User: The target is a winged helix-turn-helix transcriptional regulator from Clostridia.

Target sequence: MTDSDYARICKALGDGIRIKIFNILKKDKLTAYKILGKFDITQPTLSYHMRILTQSGLINAQKDGRWTYYSIDQTALEDFLDFLKS

Starting antibody Fv, numbered sequentially along each chain: VH: EVQLQQSGAELVKPGASVKISCKASGYTFTDYVMNWVKQSRGKSLEWIGYIWPDDGETNYNQRFKGKATLTVDKSSSTAYIQLNSLTSEDSAVYYCARLLDDEYPAMDYWGQGTSVTVSS VL: DIVMTQTTSSLSASLGDRVTISCRASQDLENYLNWYQQKPDGTVKLLLYYASKLQSGVPSRFSGSGSGTDYSLTISNLEPEDIATYYCQQFYKFPGTFGGGTKLEIK

Backbone model:
């Protein structure tokens, strides 16, 4: 990943709601509907946050039937952690 | 054919508990969220909460926390609502209803409703 | 919670009429609004979702319109089986809330 890629990840995590979303995804992948149920936010607001997280490369979105599942991209996370440690 | 078959009417005393069943057929039970809805006589519909049959995860309307408990039995494709510490305010028709999808959340199929009457 | 208002609680119309049922929200829903039909026997069906998308198996004489805070359900060519109470519901934000219902009667 480039410095520009790392900057996008930092921007994506630079929000209180998005940090909380990231933390709950550490435990398991979740659907948009389950994430929505954990926050006092609207459908479009969740879509906005998930777009920023997925565009950063930290979060993958996968449609499986009627549901969109979100999960952490472990390769992107490990690369970002290595960047921070170096 | 999607069907949600609910258990029969209940007549109960104040302070008791009741458990209503909702048996699903015609689709894969664990692939869809199940909602519960209350309708009091002369009043509108109120969303109680949902349960994911796959892992049992629930989300409750704050107004029903402590009153309602949602569970599932995956082996029988059955969802349940238990209502505790019943009062006359709990007298209503209770519906189970399946969620359409997460992009356009709506309840696409409903059970026939179960009447609960709390009488002193 | 988002308040949903159906100011008309009861409506009477003749067979073949065009009927419009209104629903108002306390805030912009961005079209996250559903319409349900409840028959006199208590049977409930989804008619429309996302303001105007027709549910599978619902006759095309049902249509939805509106945006923002103001939404409508229109029934063209009213038929006897349309005797029911009609509810709007928002799922823009938890908890999903319903309007008070509009009971439709045939003269």
């Amino acid at each position: 990943m480039t410095d520009s890629d790392y900057a996008r990840i930092c921007k994506a995590l630079g929000d209180g709601i998005r940090i909380k979303i990231f933390n709950i995804l550490k435990k398991d992948k979740l659907t948009a509907y389950k994430i929505l149920g954990k926050f006092d936010i609207t459908q479009p607001t969740l879509s906005y946050h998930m777009r920023i997280l997925t565009q950063s490369g930290l979060i993958n979105a996968q449609k499986d039937g009627r549901w969109t599942y979100y999960s952490i991209d472990q390769t992107a996370l490990e690369d970002f952690l290595d960047f921070l440690k170096s | 054919e999607v069907q949600l078959q609910q258990s029969g009417a209940e007549l109960v005393k104040p302070g008791a508990s009741v458990k209503i069943s909702c048996k699903a057929s015609g689709y894969t039970f664990t692939d869809y969220v199940m909602n519960w809805v209350k309708q009091s006589r002369g009043k509108s519909l109120e969303w109680i909460g949902y349960i994911w049959p796959d892992d049992g995860e629930t989300n409750y309307n704050q107004r029903f926390k402590g009153k309602a408990t949602l569970t599932v039995d995956k082996s029988s494709s059955t969802a349940y609502i238990q209502l505790n510490s019943l009062t006359s305010e709990d007298s209503a028709v209770y519906y189970c209803a399946r969620l359409l999808d997460d992009e356009y959340p709506a309840m696409d199929y409903w059970g026939q409703g179960t009447s609960v009457t709390v009488s002193s | 919670d988002i308040v949903m208002t159906q100011t008309t609680s009861s409506l009477s119309a003749s067979l073949g009429d065009r009927v419009t049922i209104s629903c108002r929200a306390s805030q912009d829903l961005e079209n996250y609004l559903n319409w349900y039909q409840q028959k006199p026997d208590g049977t409930v069906k989804l008619l429309l979702y996302y303001a105007s998308k027709l549910q599978s198996g619902v006759p095309s004489r049902f249509s939805g319109s509106g945006s923002g805070t103001d939404y409508s359900l229109t029934i063209s060519n009213l038929e006897p089986e349309d005797i029911a109470t009609y509810y709007c519901q928002q799922f823009y934000k938890f908890p999903g809330t319903f309007g008070g219902g509009t009971k439709l009667e045939i003269k």

Every structure and outcome here is a computed prediction, with no laboratory measurement behind it.

What do heavy-chain D101S and P105Q do?

Model: The pair is predicted to be advantageous and is carried forward. Heavy-chain Q105 keeps proline's contact with target Y33 and adds a hydrogen bond to target Q43, while S101 rests against target R66 as aspartate did. The new bond may explain the gain, but neither mutation is tested alone.

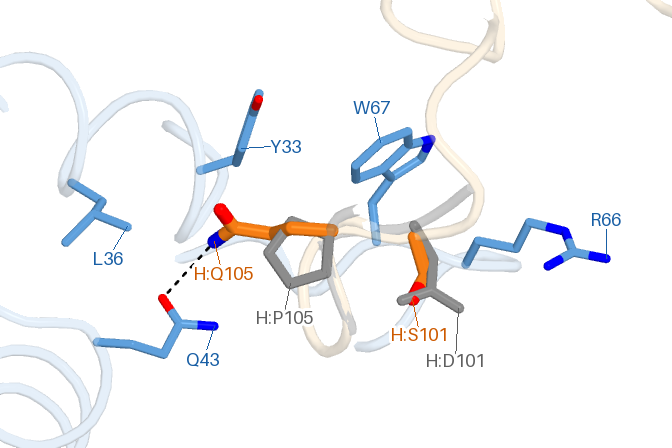
Heavy-chain P105Q and D101S near target Y33, Q43 and R66, with old side chains gray, new ones orange and target residues blue. Throughout, dashed lines are the polar contacts of just the one model drawn; some don't hold up in repeat predictions, and the text doesn't count them.

User: How about heavy-chain N35T and D102L with light-chain F94L?

Model: This design is predicted to be severely damaging, and it has no reliable bound structure. Heavy-chain N35 only grazes target Y33, but D102 hydrogen-bonds to the target's T68 backbone, which a leucine side chain cannot do. Light-chain F94 covers target Y33, L36 and G37, so lost aromatic packing may also contribute.

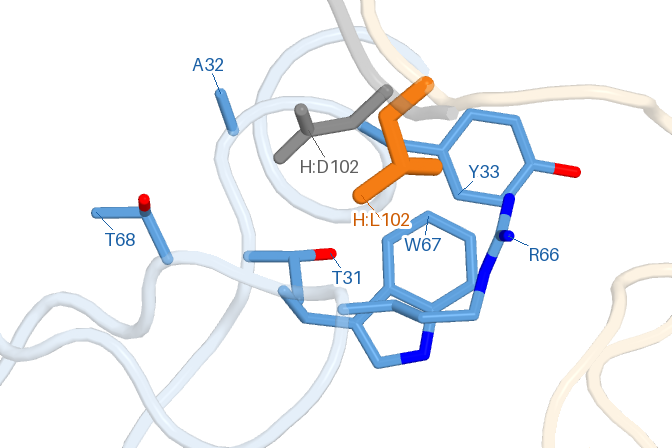
Heavy-chain D102L beside target Y33, W67 and T68.

User: And heavy-chain N35V with W52E?

Model: Together they are predicted to be damaging. Heavy-chain W52 lies against target T31, K34 and W67, whereas N35 hardly reaches the target. The new contacts are uncertain, but glutamate probably cannot replace tryptophan's broad surface.

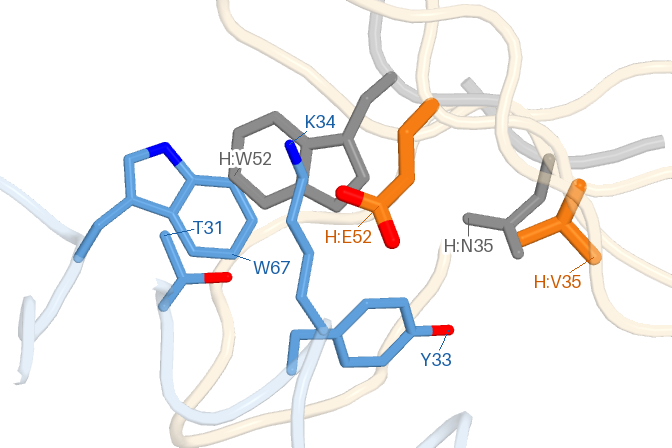
Heavy-chain W52E and N35V near target T31, Y33, K34 and W67.

User: What happens with heavy-chain D102E and light-chain Y92K?

Model: They are predicted to be advantageous, and both join the best design so far. The heavy-chain D102 side chain bonds to the target backbone at T68, while the longer E102 reaches it at A32, Y33 and T68. Backbone NH groups suit a carboxylate, so the extra reach plausibly helps, although some contacts around target R66 and W67 are lost. Light-chain K92 preserves tyrosine's packing on target T42 and P44 and its backbone bond to Q43.

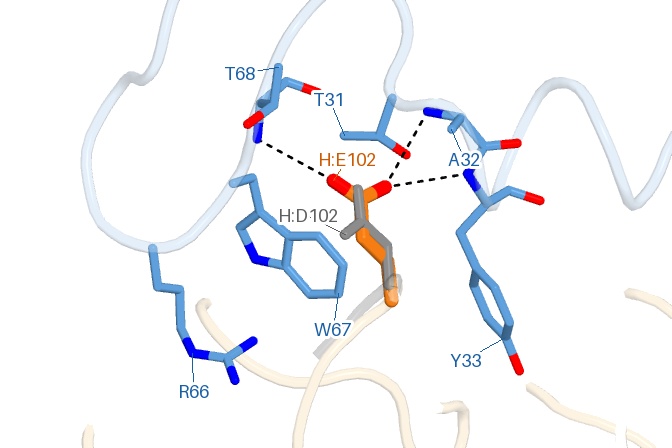
Heavy-chain D102E beside target A32, Y33 and T68.

User: What about heavy-chain E102K alone?

Model: It is predicted to be severely damaging, so glutamate stays. The variant cannot be placed reliably on the target. Lysine reverses the charge and cannot accept hydrogen bonds, which likely breaks the attachment to the backbone of target A32, Y33 and T68.

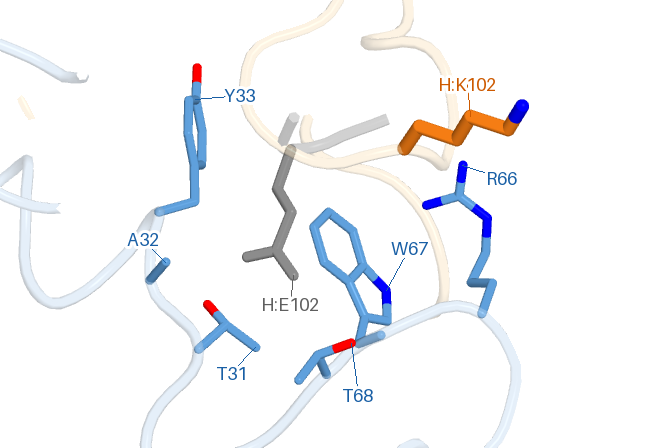
Heavy-chain E102K laid onto the earlier design's pose, near target A32, Y33 and T68.

User: How do heavy-chain L100Q and light-chain F91L fare?

Model: The combination is predicted to be damaging. Heavy-chain Q100 keeps leucine's backbone bond to target R66, and light-chain L91 brushes target Q43 as phenylalanine does. These contacts do not explain the decline.

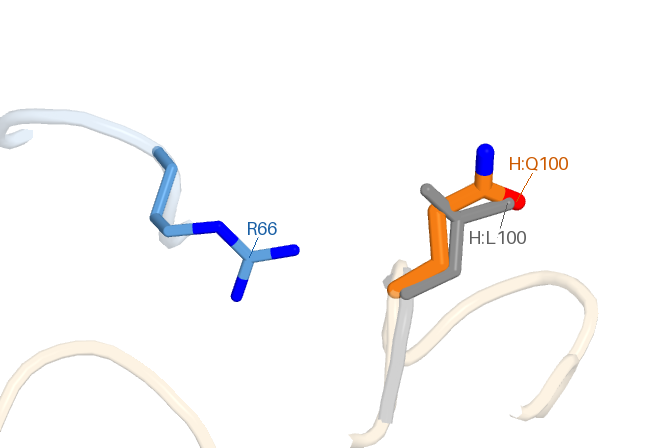
Heavy-chain L100Q beside target R66.

User: And heavy-chain S101Y with E102Q?

Model: This pair is predicted to be damaging. Heavy-chain Q102 still sits against target Y33 and W67, but trades glutamate's bonds to the target backbone for a bond to T31. Since the two side chains are similar in size, charge may matter here. However, heavy-chain Y101 also loses serine's faint contact with target R66, and heavy-chain L100 loses its bond to that arginine.

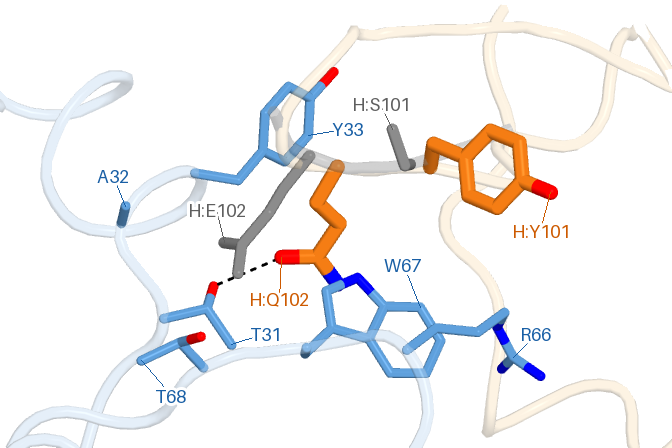
Heavy-chain E102Q and S101Y near target T31, Y33, R66 and W67.

User: What do heavy-chain L99F and light-chain Y32S do?

Model: They are predicted to be highly damaging, leaving no dependable pose. Heavy-chain L99 meets target Y33, and light-chain Y32 lies against target Q43 and P44. Phenylalanine might crowd the first site, and serine might leave the second uncovered.

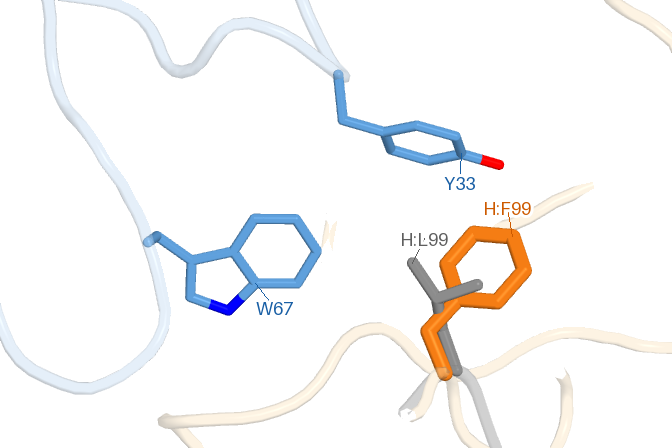
Heavy-chain L99F beside target Y33 and W67.

User: How about light-chain E30W and F94D?

Model: This design is predicted to be severely damaging, and its placement is uncertain. Aspartate puts a charge where light-chain F94 covers target Y33, L36 and G37, probably a poor match for that largely nonpolar patch. Replacing light-chain E30 with bulky tryptophan could also disturb its contact with target P44.

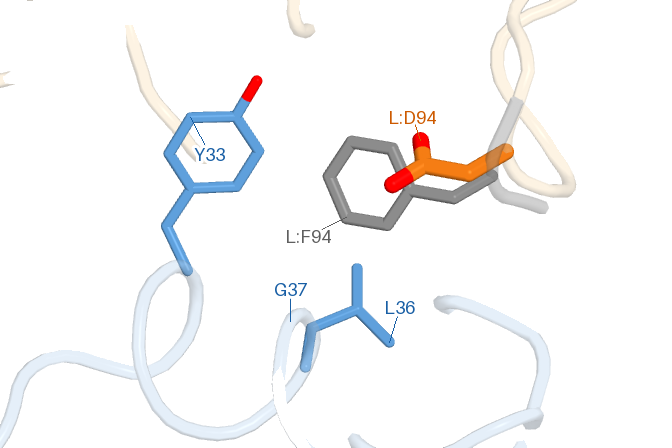
Light-chain F94D beside target Y33, L36 and G37.

User: What about heavy-chain V33L, L99M and Q105F?

Model: The set is predicted to be highly damaging. All three original residues touch target Y33, with V33 also meeting target W67 and Q105 bonding to target Q43. No trustworthy pose emerges, but larger side chains may overfill the space around the tyrosine.

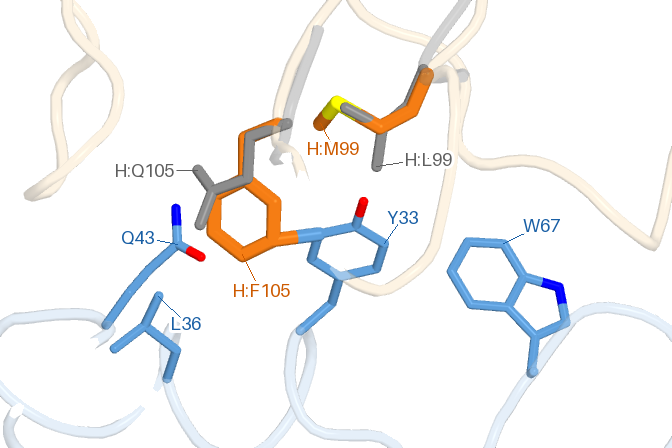
Heavy-chain Q105F and L99M near target Y33, Q43 and W67.

User: And heavy-chain W52Y with E102I?

Model: These are predicted to be damaging. Heavy-chain Y52 retains tryptophan's neighbors and hydrogen-bonds to target T31. Heavy-chain I102 packs against target T31, Y33 and W67 but lacks glutamate's bonds to the backbone, which seems the likelier cost. Heavy-chain D31 also loses its backbone bond to target W67.

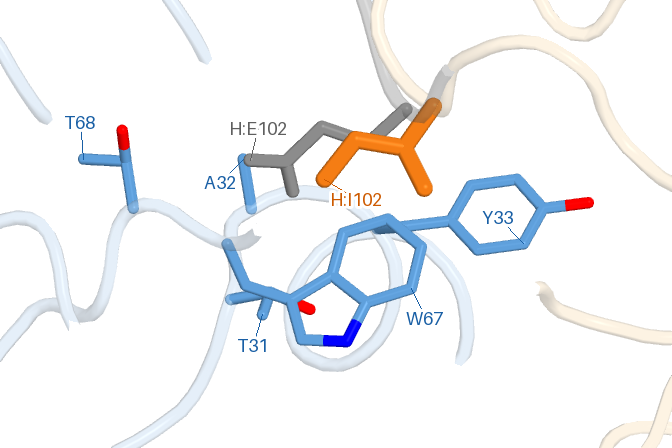
Heavy-chain E102I beside target T31, Y33, W67 and T68.

User: What happens with heavy-chain N59T plus light-chain K93Q and F94N?

Model: The design is predicted to be damaging. Heavy-chain T59 makes fuller contact with target G37, but light-chain Q93 gives up lysine's salt bridge to target D40. Light-chain N94 leaves the target's Y33, L36 and G37 patch and merely skims D40, while heavy-chain E102 loses its bond to target A32. These losses probably outweigh the added packing.

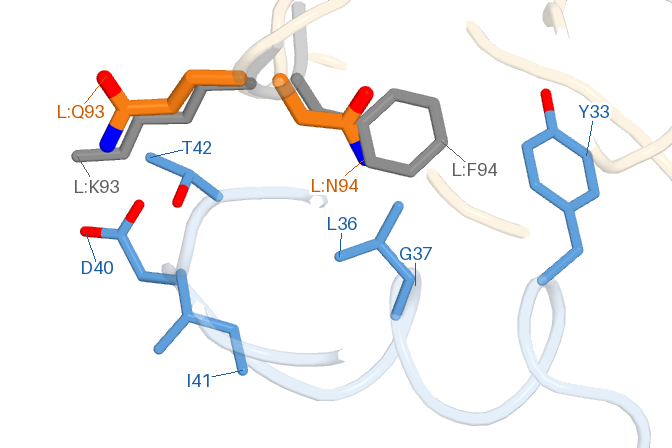
Light-chain K93Q and F94N near target Y33, L36, G37 and D40.

User: How do heavy-chain V33I and light-chain F91K fare?

Model: They are predicted to be severely damaging. Heavy-chain I33 keeps valine's contacts with target Y33 and W67, light-chain position 91 stays marginal, and heavy-chain W52 loses touch with target T31. Such small shifts do not account for so large a drop.

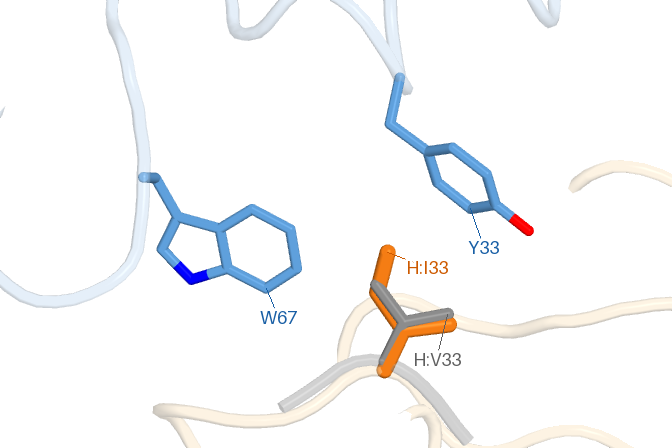
Heavy-chain V33I beside target Y33 and W67.

User: What about heavy-chain Y50D, S101N and E103Y?

Model: The trio is predicted to be advantageous and enters the best design so far. Heavy-chain D50 keeps the packing on target Y33 and adds a hydrogen bond, plausibly because a carboxylate suits the tyrosine hydroxyl. Heavy-chain Y103 bonds to target T68, replacing glutamate's backbone bond to target Q43, while N101 stays peripheral. Either new bond could contribute.

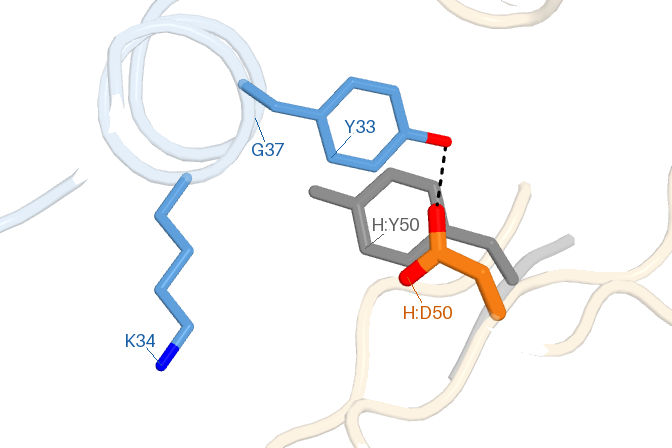
Heavy-chain Y50D beside target Y33, K34 and G37.

User: And heavy-chain W52E by itself?

Model: It is predicted to be highly damaging. Tryptophan spans target T31, Y33, K34 and W67, whereas glutamate touches only K34. This isolated change suggests that broad packing is worth more here than another negative charge near that lysine.

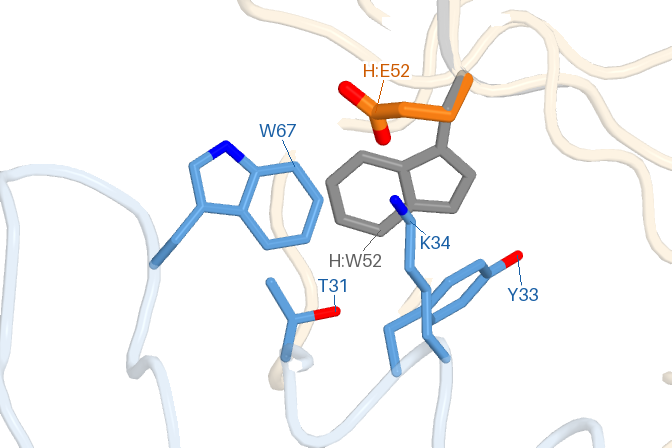
Heavy-chain W52E beside target T31, Y33, K34 and W67.

User: What do heavy-chain Q105P and light-chain K92Y do?

Model: Restoring these starting residues is predicted to be damaging. Heavy-chain P105 only grazes target Y33, which glutamine packs against. Light-chain Y92 makes the same contacts as lysine, though neighboring K93 loses target I41. Looser packing may be responsible, but the two mutations cannot be separated.

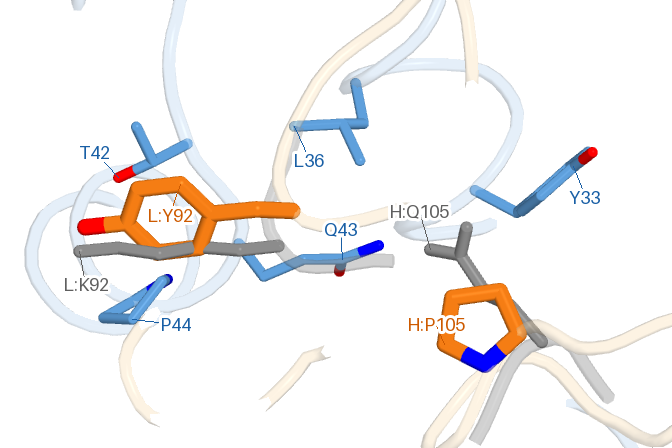
Light-chain K92Y and heavy-chain Q105P near target Y33, T42, Q43 and P44.

User: How about light-chain G96T?

Model: It is predicted to be advantageous and is kept. Neither glycine nor threonine makes lasting contact with the target. Elsewhere, heavy-chain D31 swaps its backbone bond to target R66 for a salt bridge, and heavy-chain L99 and E102 gain packing on target W67 and A32, respectively. Threonine is less flexible than glycine and may help indirectly by steadying the loops.

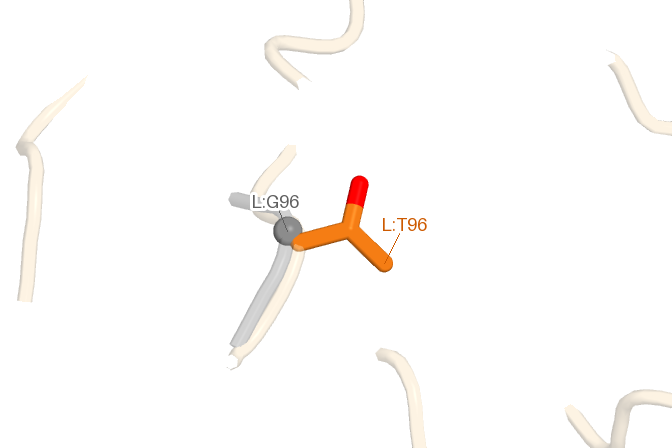
Light-chain G96T, with no target residue close enough to be drawn.

User: Which design is best overall, and what does this target want?

Model: The best design carries heavy-chain Y50D, D101N, D102E, E103Y and P105Q with light-chain Y92K and G96T. It is predicted to be far better than the start, with moderate confidence in its modelled interface.

Final sequence: VH: EVQLQQSGAELVKPGASVKISCKASGYTFTDYVMNWVKQSRGKSLEWIGDIWPDDGETNYNQRFKGKATLTVDKSSSTAYIQLNSLTSEDSAVYYCARLLNEYYQAMDYWGQGTSVTVSS VL: DIVMTQTTSSLSASLGDRVTISCRASQDLENYLNWYQQKPDGTVKLLLYYASKLQSGVPSRFSGSGSGTDYSLTISNLEPEDIATYYCQQFKKFPTTFGGGTKLEIK

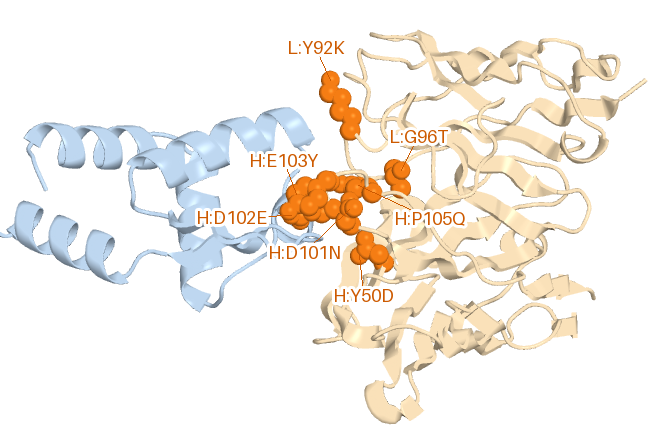
The whole final complex, with the target pale blue, the binder pale orange and side chains that differ from the start as orange spheres.

The predictions favor an interface built around target Y33 and W67. The clearest preferences, each supported by a single mutation, are a large aromatic at heavy-chain 52, glutamate at heavy-chain 102 facing the target backbone, and threonine over glycine at light-chain 96.

Combined mutations give less direct support for heavy-chain V33, L99 and Q105 packing around target Y33, and for heavy-chain D50 and Y103 as hydrogen-bond partners. They also favor light-chain F94 on the nonpolar patch, light-chain Y32 against target P44, and light-chain K93 opposite target D40. Heavy-chain D31, D55 and E57 form modelled salt bridges with the target's basic residues but are never varied.

The predictions argue against removing the carboxylate at heavy-chain 102, introducing one at heavy-chain 52, putting small polar residues at light-chain 94, or adding bulk around target Y33.